The target was a putative quinol monooxygenase from Bacteroidota.

Target sequence: MNINLTAIIKSTEGNSDAMKALLLELLADSRKESACIQYDLHQDRENRNVFLFHEIWENQEGLDLHNSQPHIARFVSESVHIIDGPVIIHNTEKLA

Starting minibinder sequence: SSSKKKSLKKFLETLKEEFSKNNGGSSEDFRKALESQAEYYVKQASSEEEREEIIRLFIEALEN

The two are predicted to dock like this:
């Protein structure tokens, strides 16, 4: 069954443009993964430091491979000084 | 599983290399990143055995 995730990433004050650039690079690489059905990036209109990924993965194996990709390691490293707290992940059931 | 463990080991090696390149080799930055990643991986574990193995691998990464 498809896996539906919402990931919430927050940048530190003054770093939203830098974070956006990193997240767009991550998006481009993630969309190349064969198991990636959807990988959409949204930015909160009021709090510009808040970003959301809405992701759909083909199955758990595909998501596991995604979590261990080199582009994930690069994002984690490059974002360490501009990320505000942990990435918040919701594994969701699509209701409608 | 053996495949998931192998992938995680490789990911942790790659993560260490990235921190050496991008962050001046800061051990504190690497530690913070590992703790965040460990929290995520542990949450996704399907069994207590898998959880324990994940924790062991992350601790090894911190020590090396």
């Amino acid at each position: 069954m498809n896996i539906n995730l919402t990931a919430i990433i927050k940048s530190t004050e003054g770093n939203s443009d830098a974070m956006k650039a990193l997240l767009l690079e991550l998006l481009a690489d993630s969309r190349k993964e064969s198991a990636c059905i959807q990988y959409d990036l949204h930015q909160d209109r009021e709090n510009r430091n808040v970003f959301l990924f809405h992701e759909i993965w083909e199955n758990q194996e595909g998501l596991d491979l995604h979590n261990s990709q080199p582009h994930i390691a690069r994002f984690v490293s490059e974002s360490v000084h501009i990320i505000d707290g942990p990435v918040i992940i919701h594994n969701t059931e699509k209701l409608a | 599983s053996s495949s998931k463990k192998k992938s995680l080991k490789k990911f942790l090696e790659t993560l260490k290399e990235e921190f050496s390149k991008n962050n001046g080799g800061s051990s504190e930055d690497f530690r913070k990143a590992l703790e965040s990643q460990a929290e995520y991986y542990v949450k996704q574990a399907s069994s207590e055995e898998e959880r324990e193995e994940i924790i062991r691998l992350f601790i090894e990464a911190l020590e090396n």

All structures and binding outcomes described here were computed, and none was measured.

## Mutant 1: S7D/L15F/F19W

In the binder's first helix, S7 grazed target S68, L15 lay against target A73 and V76, and F19 covered target V76, S77 and V80. Predicted affinity decreased sharply with S7D/L15F/F19W, so the starting design remained the parent. The mutant could not be placed reliably on the target. The larger rings may have crowded the target helix, although the new charge could also have contributed.

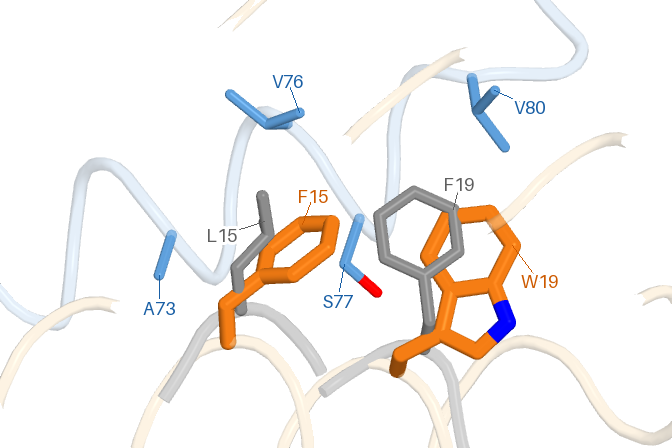
F19W and L15F beside target A73, V76, S77 and V80, with old side chains gray, new ones orange and target residues blue. Here and below, any dashes link polar atoms that lie close in one sampled model; the text follows the consensus of the predictions, so the two can differ.

## Mutant 2: K4F/Q37R

Binder K4 formed a salt bridge with target D64, while Q37, in the binder's second helix, brushed target V76. K4F/Q37R ranked about level with the parent and was not kept. F4 made a backbone hydrogen bond to target D64, and R37 hydrogen-bonded to target N67. Binder S3 and S7 also gained bonds to D64, but F11, T14 and E18 lost contacts, so gains and losses may have cancelled.

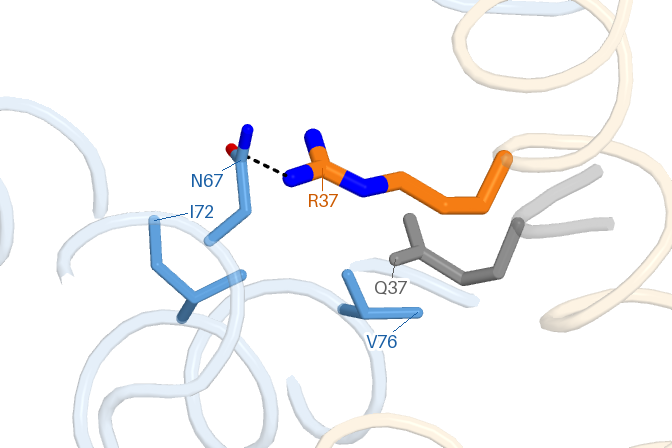
Q37R with target N67, I72 and V76.

## Mutant 3: K4E/E18I/Q37D

These edits replaced K4, the partner of target D64; E18, which lay against target A73 and R74 and made a backbone hydrogen bond to S77; and Q37, which skimmed target V76. The calculation strongly disfavored the combination, and no dependable binding geometry emerged. Repulsion between the new E4 and target D64 was plausible, but could not be separated from the effects of the other edits.

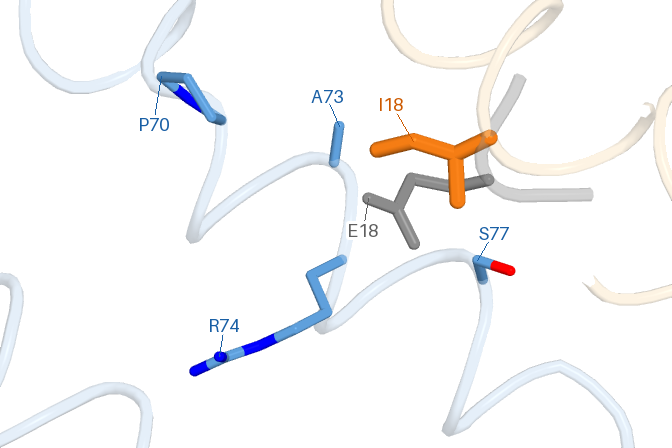
E18I with target P70, A73, R74 and S77.

## Mutant 4: K4R

K4R exchanged the lysine paired with target D64 for another positively charged residue. Predicted affinity was essentially unchanged, and the parent was retained. R4 also formed the salt bridge, suggesting that either basic side chain served about equally well.

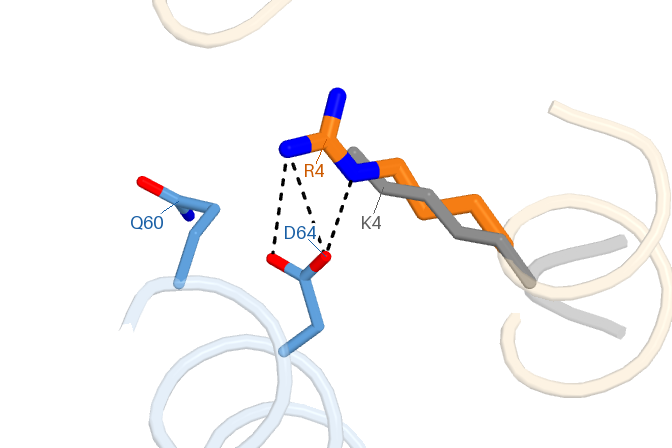
K4R near target Q60 and D64.

## Mutant 5: K6R/N23G/Y40F

Binder K6 had no stable target contact, loop residue N23 hydrogen-bonded to target S77, and Y40 rested on target N67 and I89 while hydrogen-bonding to N67. The triple mutant came out roughly even in the prediction and was set aside. Neither R6 nor G23 engaged the target, and F40 kept the packing without the hydrogen bond. The lost bonds apparently added little, as is common where water can take a polar partner's place.

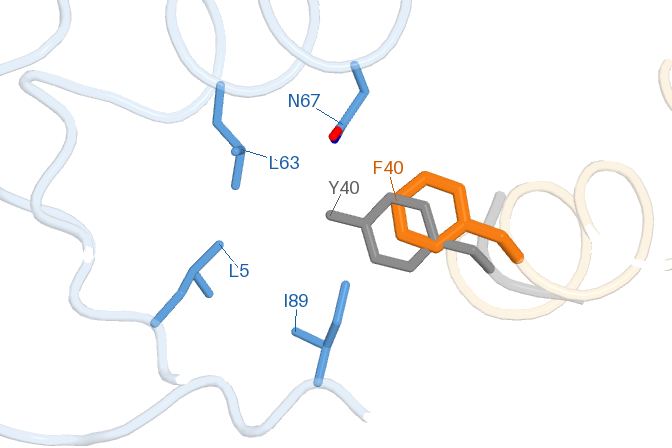
Y40F among target L5, L63, N67 and I89.

## Mutant 6: F11H/D29T

Binder F11 nestled against target S68, I72 and A73, and D29 touched target V80 and hydrogen-bonded to H81. F11H/D29T was predicted to diminish binding greatly. H11 bonded to the backbone of target N67 but left I72, T29 touched only target H81, and the binder's K4 salt bridge disappeared. A polar ring was probably a poor substitute on a hydrophobic patch, though D29T may have shared the cost.

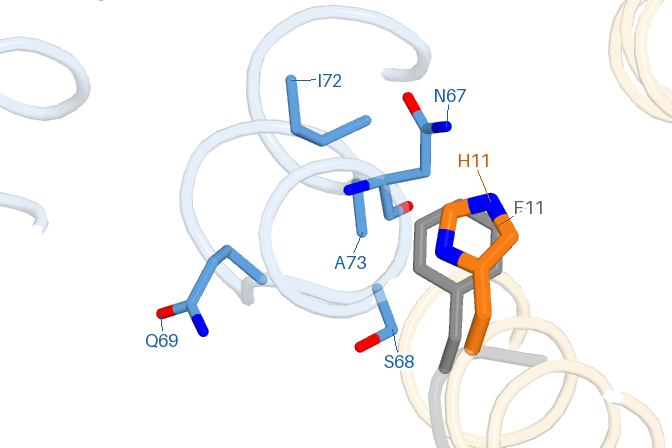
F11H with target N67, S68, I72 and A73.

## Mutant 7: T14V/F19L

T14V removed a hydroxyl beside target P70 and A73, and F19L removed the ring spanning target V76, S77 and V80. The pair ranked far worse than the parent. V14 kept the same neighbors, whereas L19 reached only S77. Lost hydrophobic coverage at binder position 19 was the likelier cause, although neither edit was tested alone.

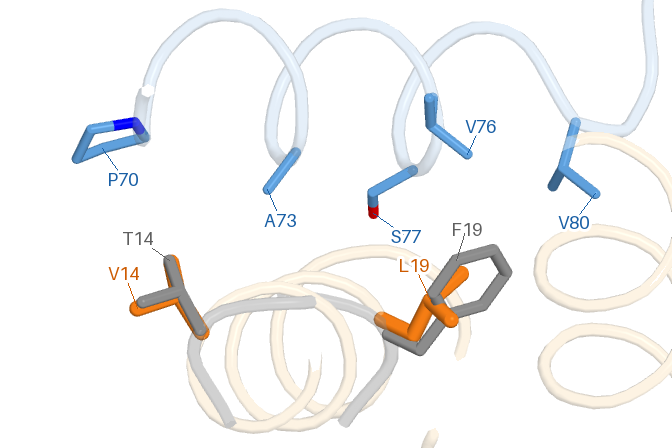
F19L and T14V along target P70, A73, V76, S77 and V80.

## Mutant 8: T14N/N22K/K32R

Binder T14 sat against target P70 and A73, loop residue N22 hydrogen-bonded to target S77, and K32, in the second helix, had no lasting contact. With T14N/N22K/K32R, predicted affinity increased, and this mutant became the parent.

N14 hydrogen-bonded to the backbone of target S68, R32 lay on target V80, and K22 only grazed target S77 and E78. Binder S3 and S7 gained bonds to target D64, while K4 lost its salt bridge, F11 its contact with S68 and E18 its bond to S77. The asparagine amide and the long arginine side chain may both have improved the fit, but their contributions were not separated.

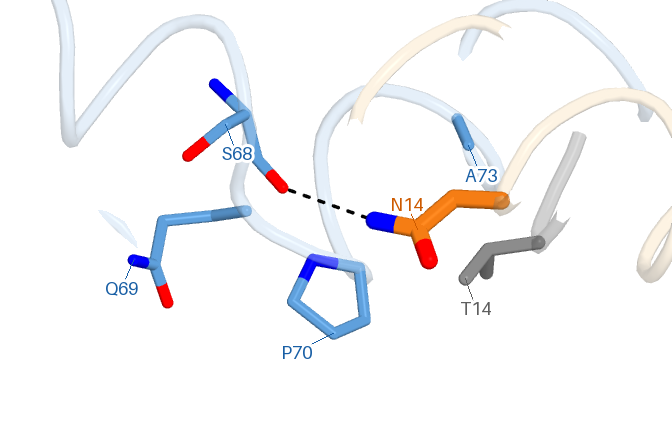
T14N beside target S68, Q69, P70 and A73.

## Mutant 9: K10Q

K10Q neutralized a first-helix lysine that leaned on target S68. The calculation showed no clear preference, so K10 stayed. Q10 made the same contact, which suggested that this packing did not need a positive charge.

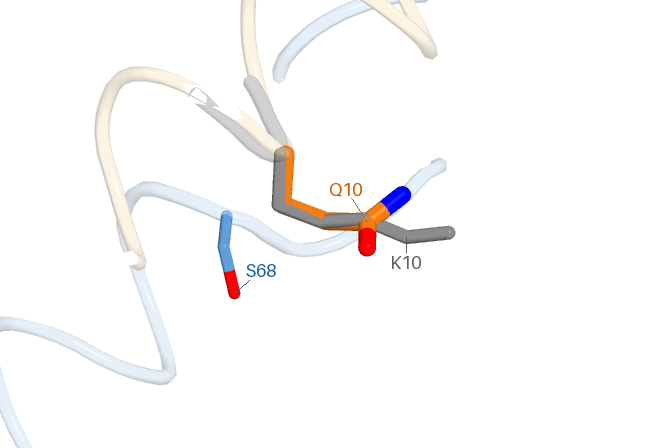
K10Q next to target S68.

## Mutant 10: F11I

F11I placed a smaller, branched side chain where the parent's ring met target I72, A73 and V76. The mutant came out behind in the prediction. I11 touched target N67 and S68 instead, and binder S3 and S7 lost their hold on target D64. Hydrophobicity alone seemed insufficient: the reach and flat shape of phenylalanine probably helped seat the first helix.

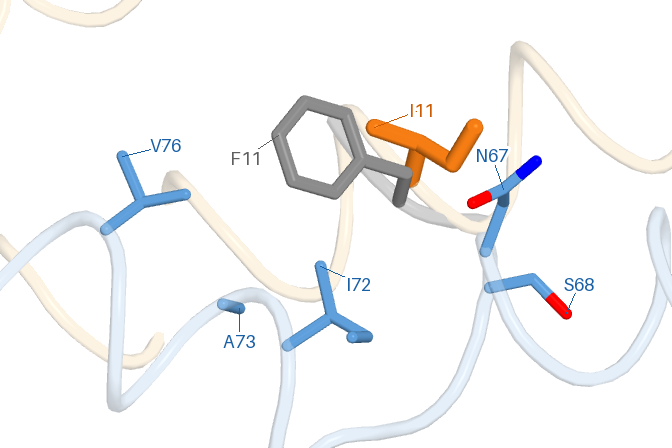
F11I with target N67, S68, I72, A73 and V76.

## Mutant 11: N14Y/F19T/A33Y

Binder N14 bonded to the backbone of target S68, F19 rested on target S77 and V80, and A33 lightly touched target V76 and V80. N14Y/F19T/A33Y caused a large decrease in predicted affinity. Without a trustworthy model of the complex, new contacts could not be assigned. The tyrosines may have been too bulky for their sites, while threonine may have left the space of F19 underfilled.

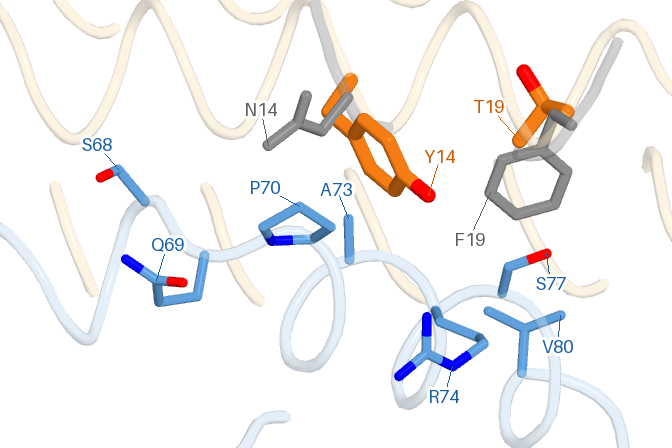
N14Y and F19T with target S68, P70, A73, S77 and V80.

## Mutant 12: K43M/L62A

Neither K43, in the binder's second helix, nor L62, in its third, made a persistent target contact. K43M/L62A was favored by the calculation, and both edits were carried forward. M43 settled against target I88, while A62 remained out of contact. A flexible, nonpolar side chain reaching a hydrophobic strand residue offered the simplest explanation, although an indirect effect of L62A was not excluded.

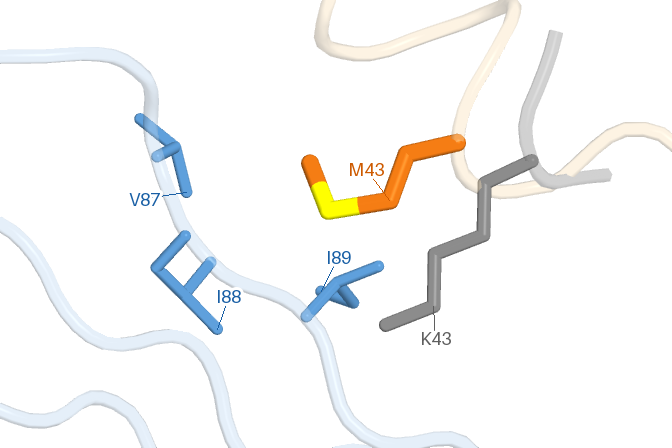
K43M beside target V87, I88 and I89.

## Mutant 13: F11Y/L15Y

Tyrosines replaced binder F11, which contacted target I72, A73 and V76, and binder L15, which shared A73 and V76. This mutant fell far behind the parent in the prediction, and its placement on the target was uncertain. Burying hydroxyls without hydrogen-bond partners is costly, and that penalty, or the added bulk at position 15, may have disrupted the nonpolar contact.

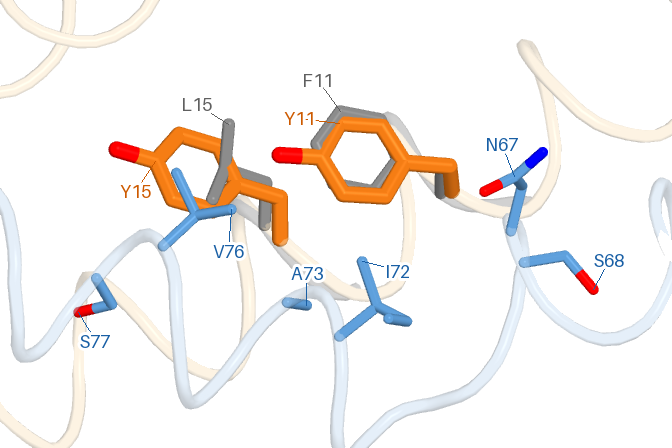
F11Y and L15Y facing target I72, A73, V76 and S77.

## Mutant 14: Q37E/Y41F

In the parent, Q37 lay on target V76 and Y41 just reached target N67. Q37E/Y41F ranked worse. E37 still touched V76, but F41 had no regular target contact. A charge beside the nonpolar valine, the loss of the tyrosine hydroxyl, or both could have been responsible.

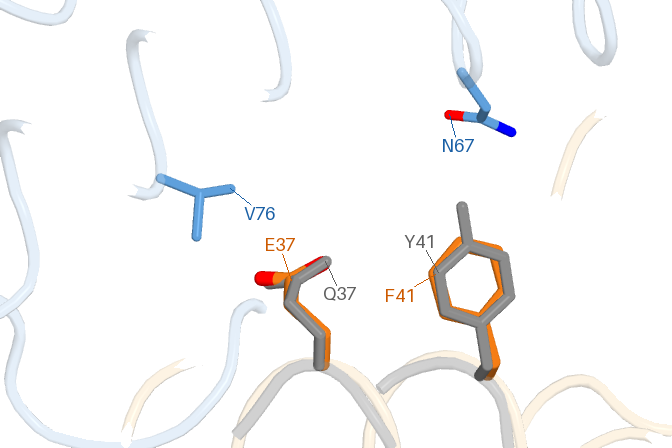
Q37E and Y41F with target N67 and V76.

## Mutant 15: F19E

F19E substituted an acidic side chain for the ring lying on target S77 and V80. The edit was predicted to diminish binding. E19 hydrogen-bonded to S77 but no longer covered V80, and binder L15 shifted from target A73 toward S77. The new polar bond apparently did not repay the lost packing, consistent with the leucine and threonine mutants at this position.

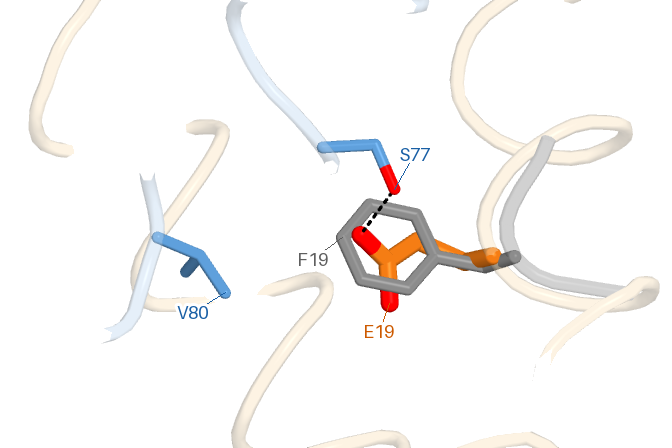
F19E near target S77 and V80.

## Mutant 16: S3N/N14D

Binder S3 hydrogen-bonded to target D64, and N14 to the backbone of target S68. Predicted affinity decreased with S3N/N14D. N3 made no stable contact, D14 merely brushed target P70 and A73, and binder S7 and K10 lost contacts too, although F11, Y40 and Y41 gained others. Unlike asparagine, a charged aspartate side chain cannot donate a hydrogen bond, which may explain part of the loss.

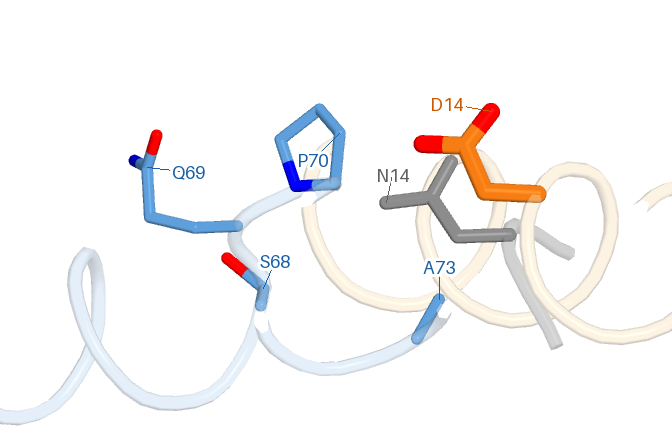
N14D with target S68, Q69, P70 and A73.

## Mutant 17: Y41N

Y41N shortened a second-helix residue that had only a glancing contact with target N67. The calculation disfavored it. N41 did not engage the target, and binder E39 lost its packing against target P86. Direct contact explained little here; the full tyrosine side chain may instead have helped position the second helix.

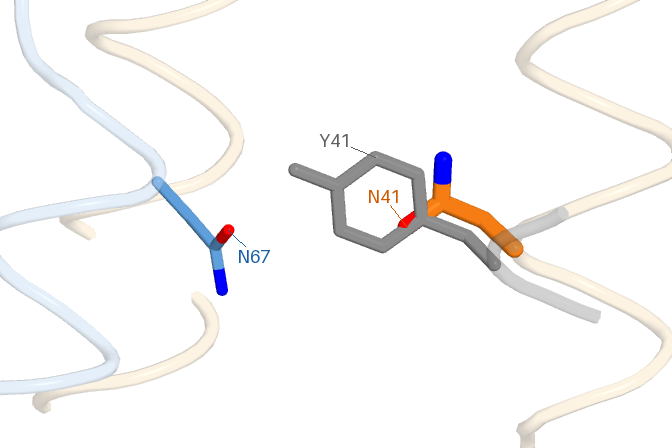
Y41N near target N67.

## Mutant 18: F11V/N14H

F11V removed the ring on target I72, A73 and V76, and N14H replaced the amide bonded to the backbone of target S68. Together they ranked far worse than the parent. H14 preserved that bond and touched target P70, but V11 met only S68, and binder S3 lost its bond to target D64. The resemblance to F11I pointed to the missing ring as the probable main cause.

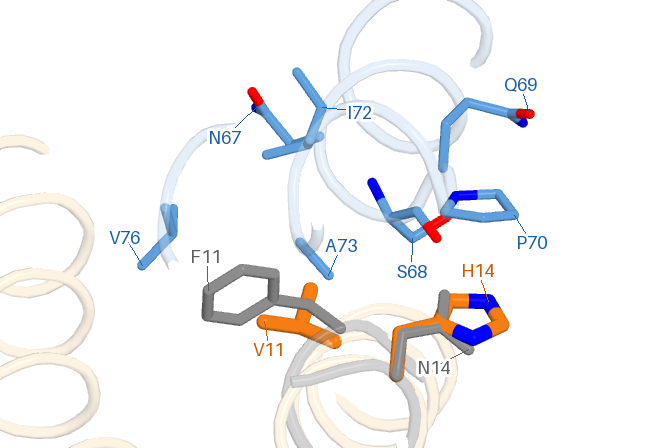
F11V and N14H with target S68, P70, I72, A73 and V76.

## Mutant 19: S36I

S36I put a larger, nonpolar side chain in the second helix, where serine had scarcely reached target G85 and P86. It was predicted to boost binding and was kept. I36 packed against P86, and binder R32 gained a hydrogen bond to the backbone of target V80. Isoleucine probably filled space beside the nonpolar proline ring that serine had left open.

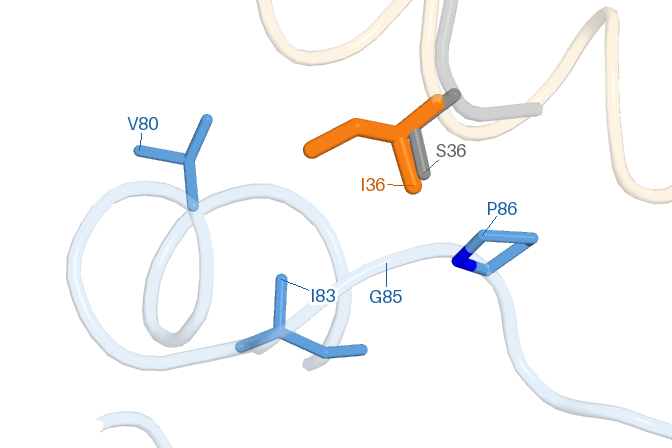
S36I among target V80, I83, G85 and P86.

## The resulting design

Mutant 19 was the best design overall. It carried T14N/N22K/K32R/S36I/K43M/L62A, ranked far better than the start and had a confidently predicted interface.

Final sequence: SSSKKKSLKKFLENLKEEFSKKNGGSSEDFRRALEIQAEYYVMQASSEEEREEIIRLFIEAAEN

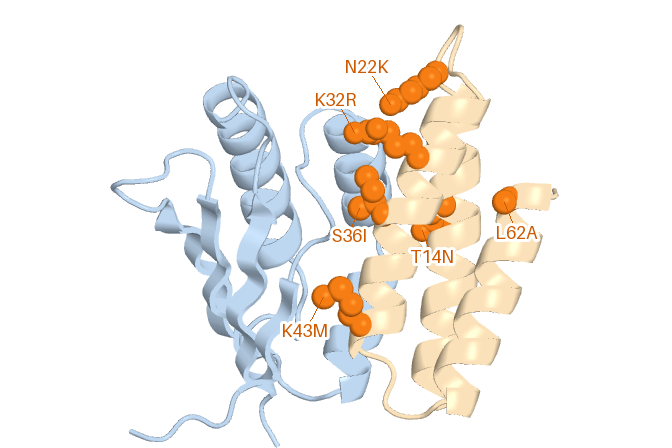
The whole final complex, with the target pale blue, the binder pale orange and side chains that differ from the start as orange spheres.

The predictions favored a closely fitted hydrophobic center, with binder F11 and L15 on the target patch formed by I72, A73 and V76, and binder F19 farther along the same helix by target S77. Single edits supported phenylalanine at both 11 and 19, whereas leucine at 15 was replaced only in combinations.

Around this center, the favored design used serines at binder positions 3 and 7 to hydrogen-bond to target D64, and asparagine at 14 to reach the backbone of target S68. Binder K22, D29 and R32 bonded to target S77, H81 and V80, respectively. On the second helix, the calculation favored nonpolar side chains facing target P86 and I88: isoleucine at 36 and, less certainly, methionine at 43. It also preferred tyrosine at 41, beside the Y40 ring that covered target V87 and I89. Binder positions 4, 6, 10 and 23 tolerated some substitution.

The predictions argued against smaller or more polar residues at binder positions 11 and 19, even when these offered a new hydrogen bond. On the weaker evidence of combined edits, they also argued against bulkier rings at 15, 19 or 33 and acidic side chains at 14 or 37.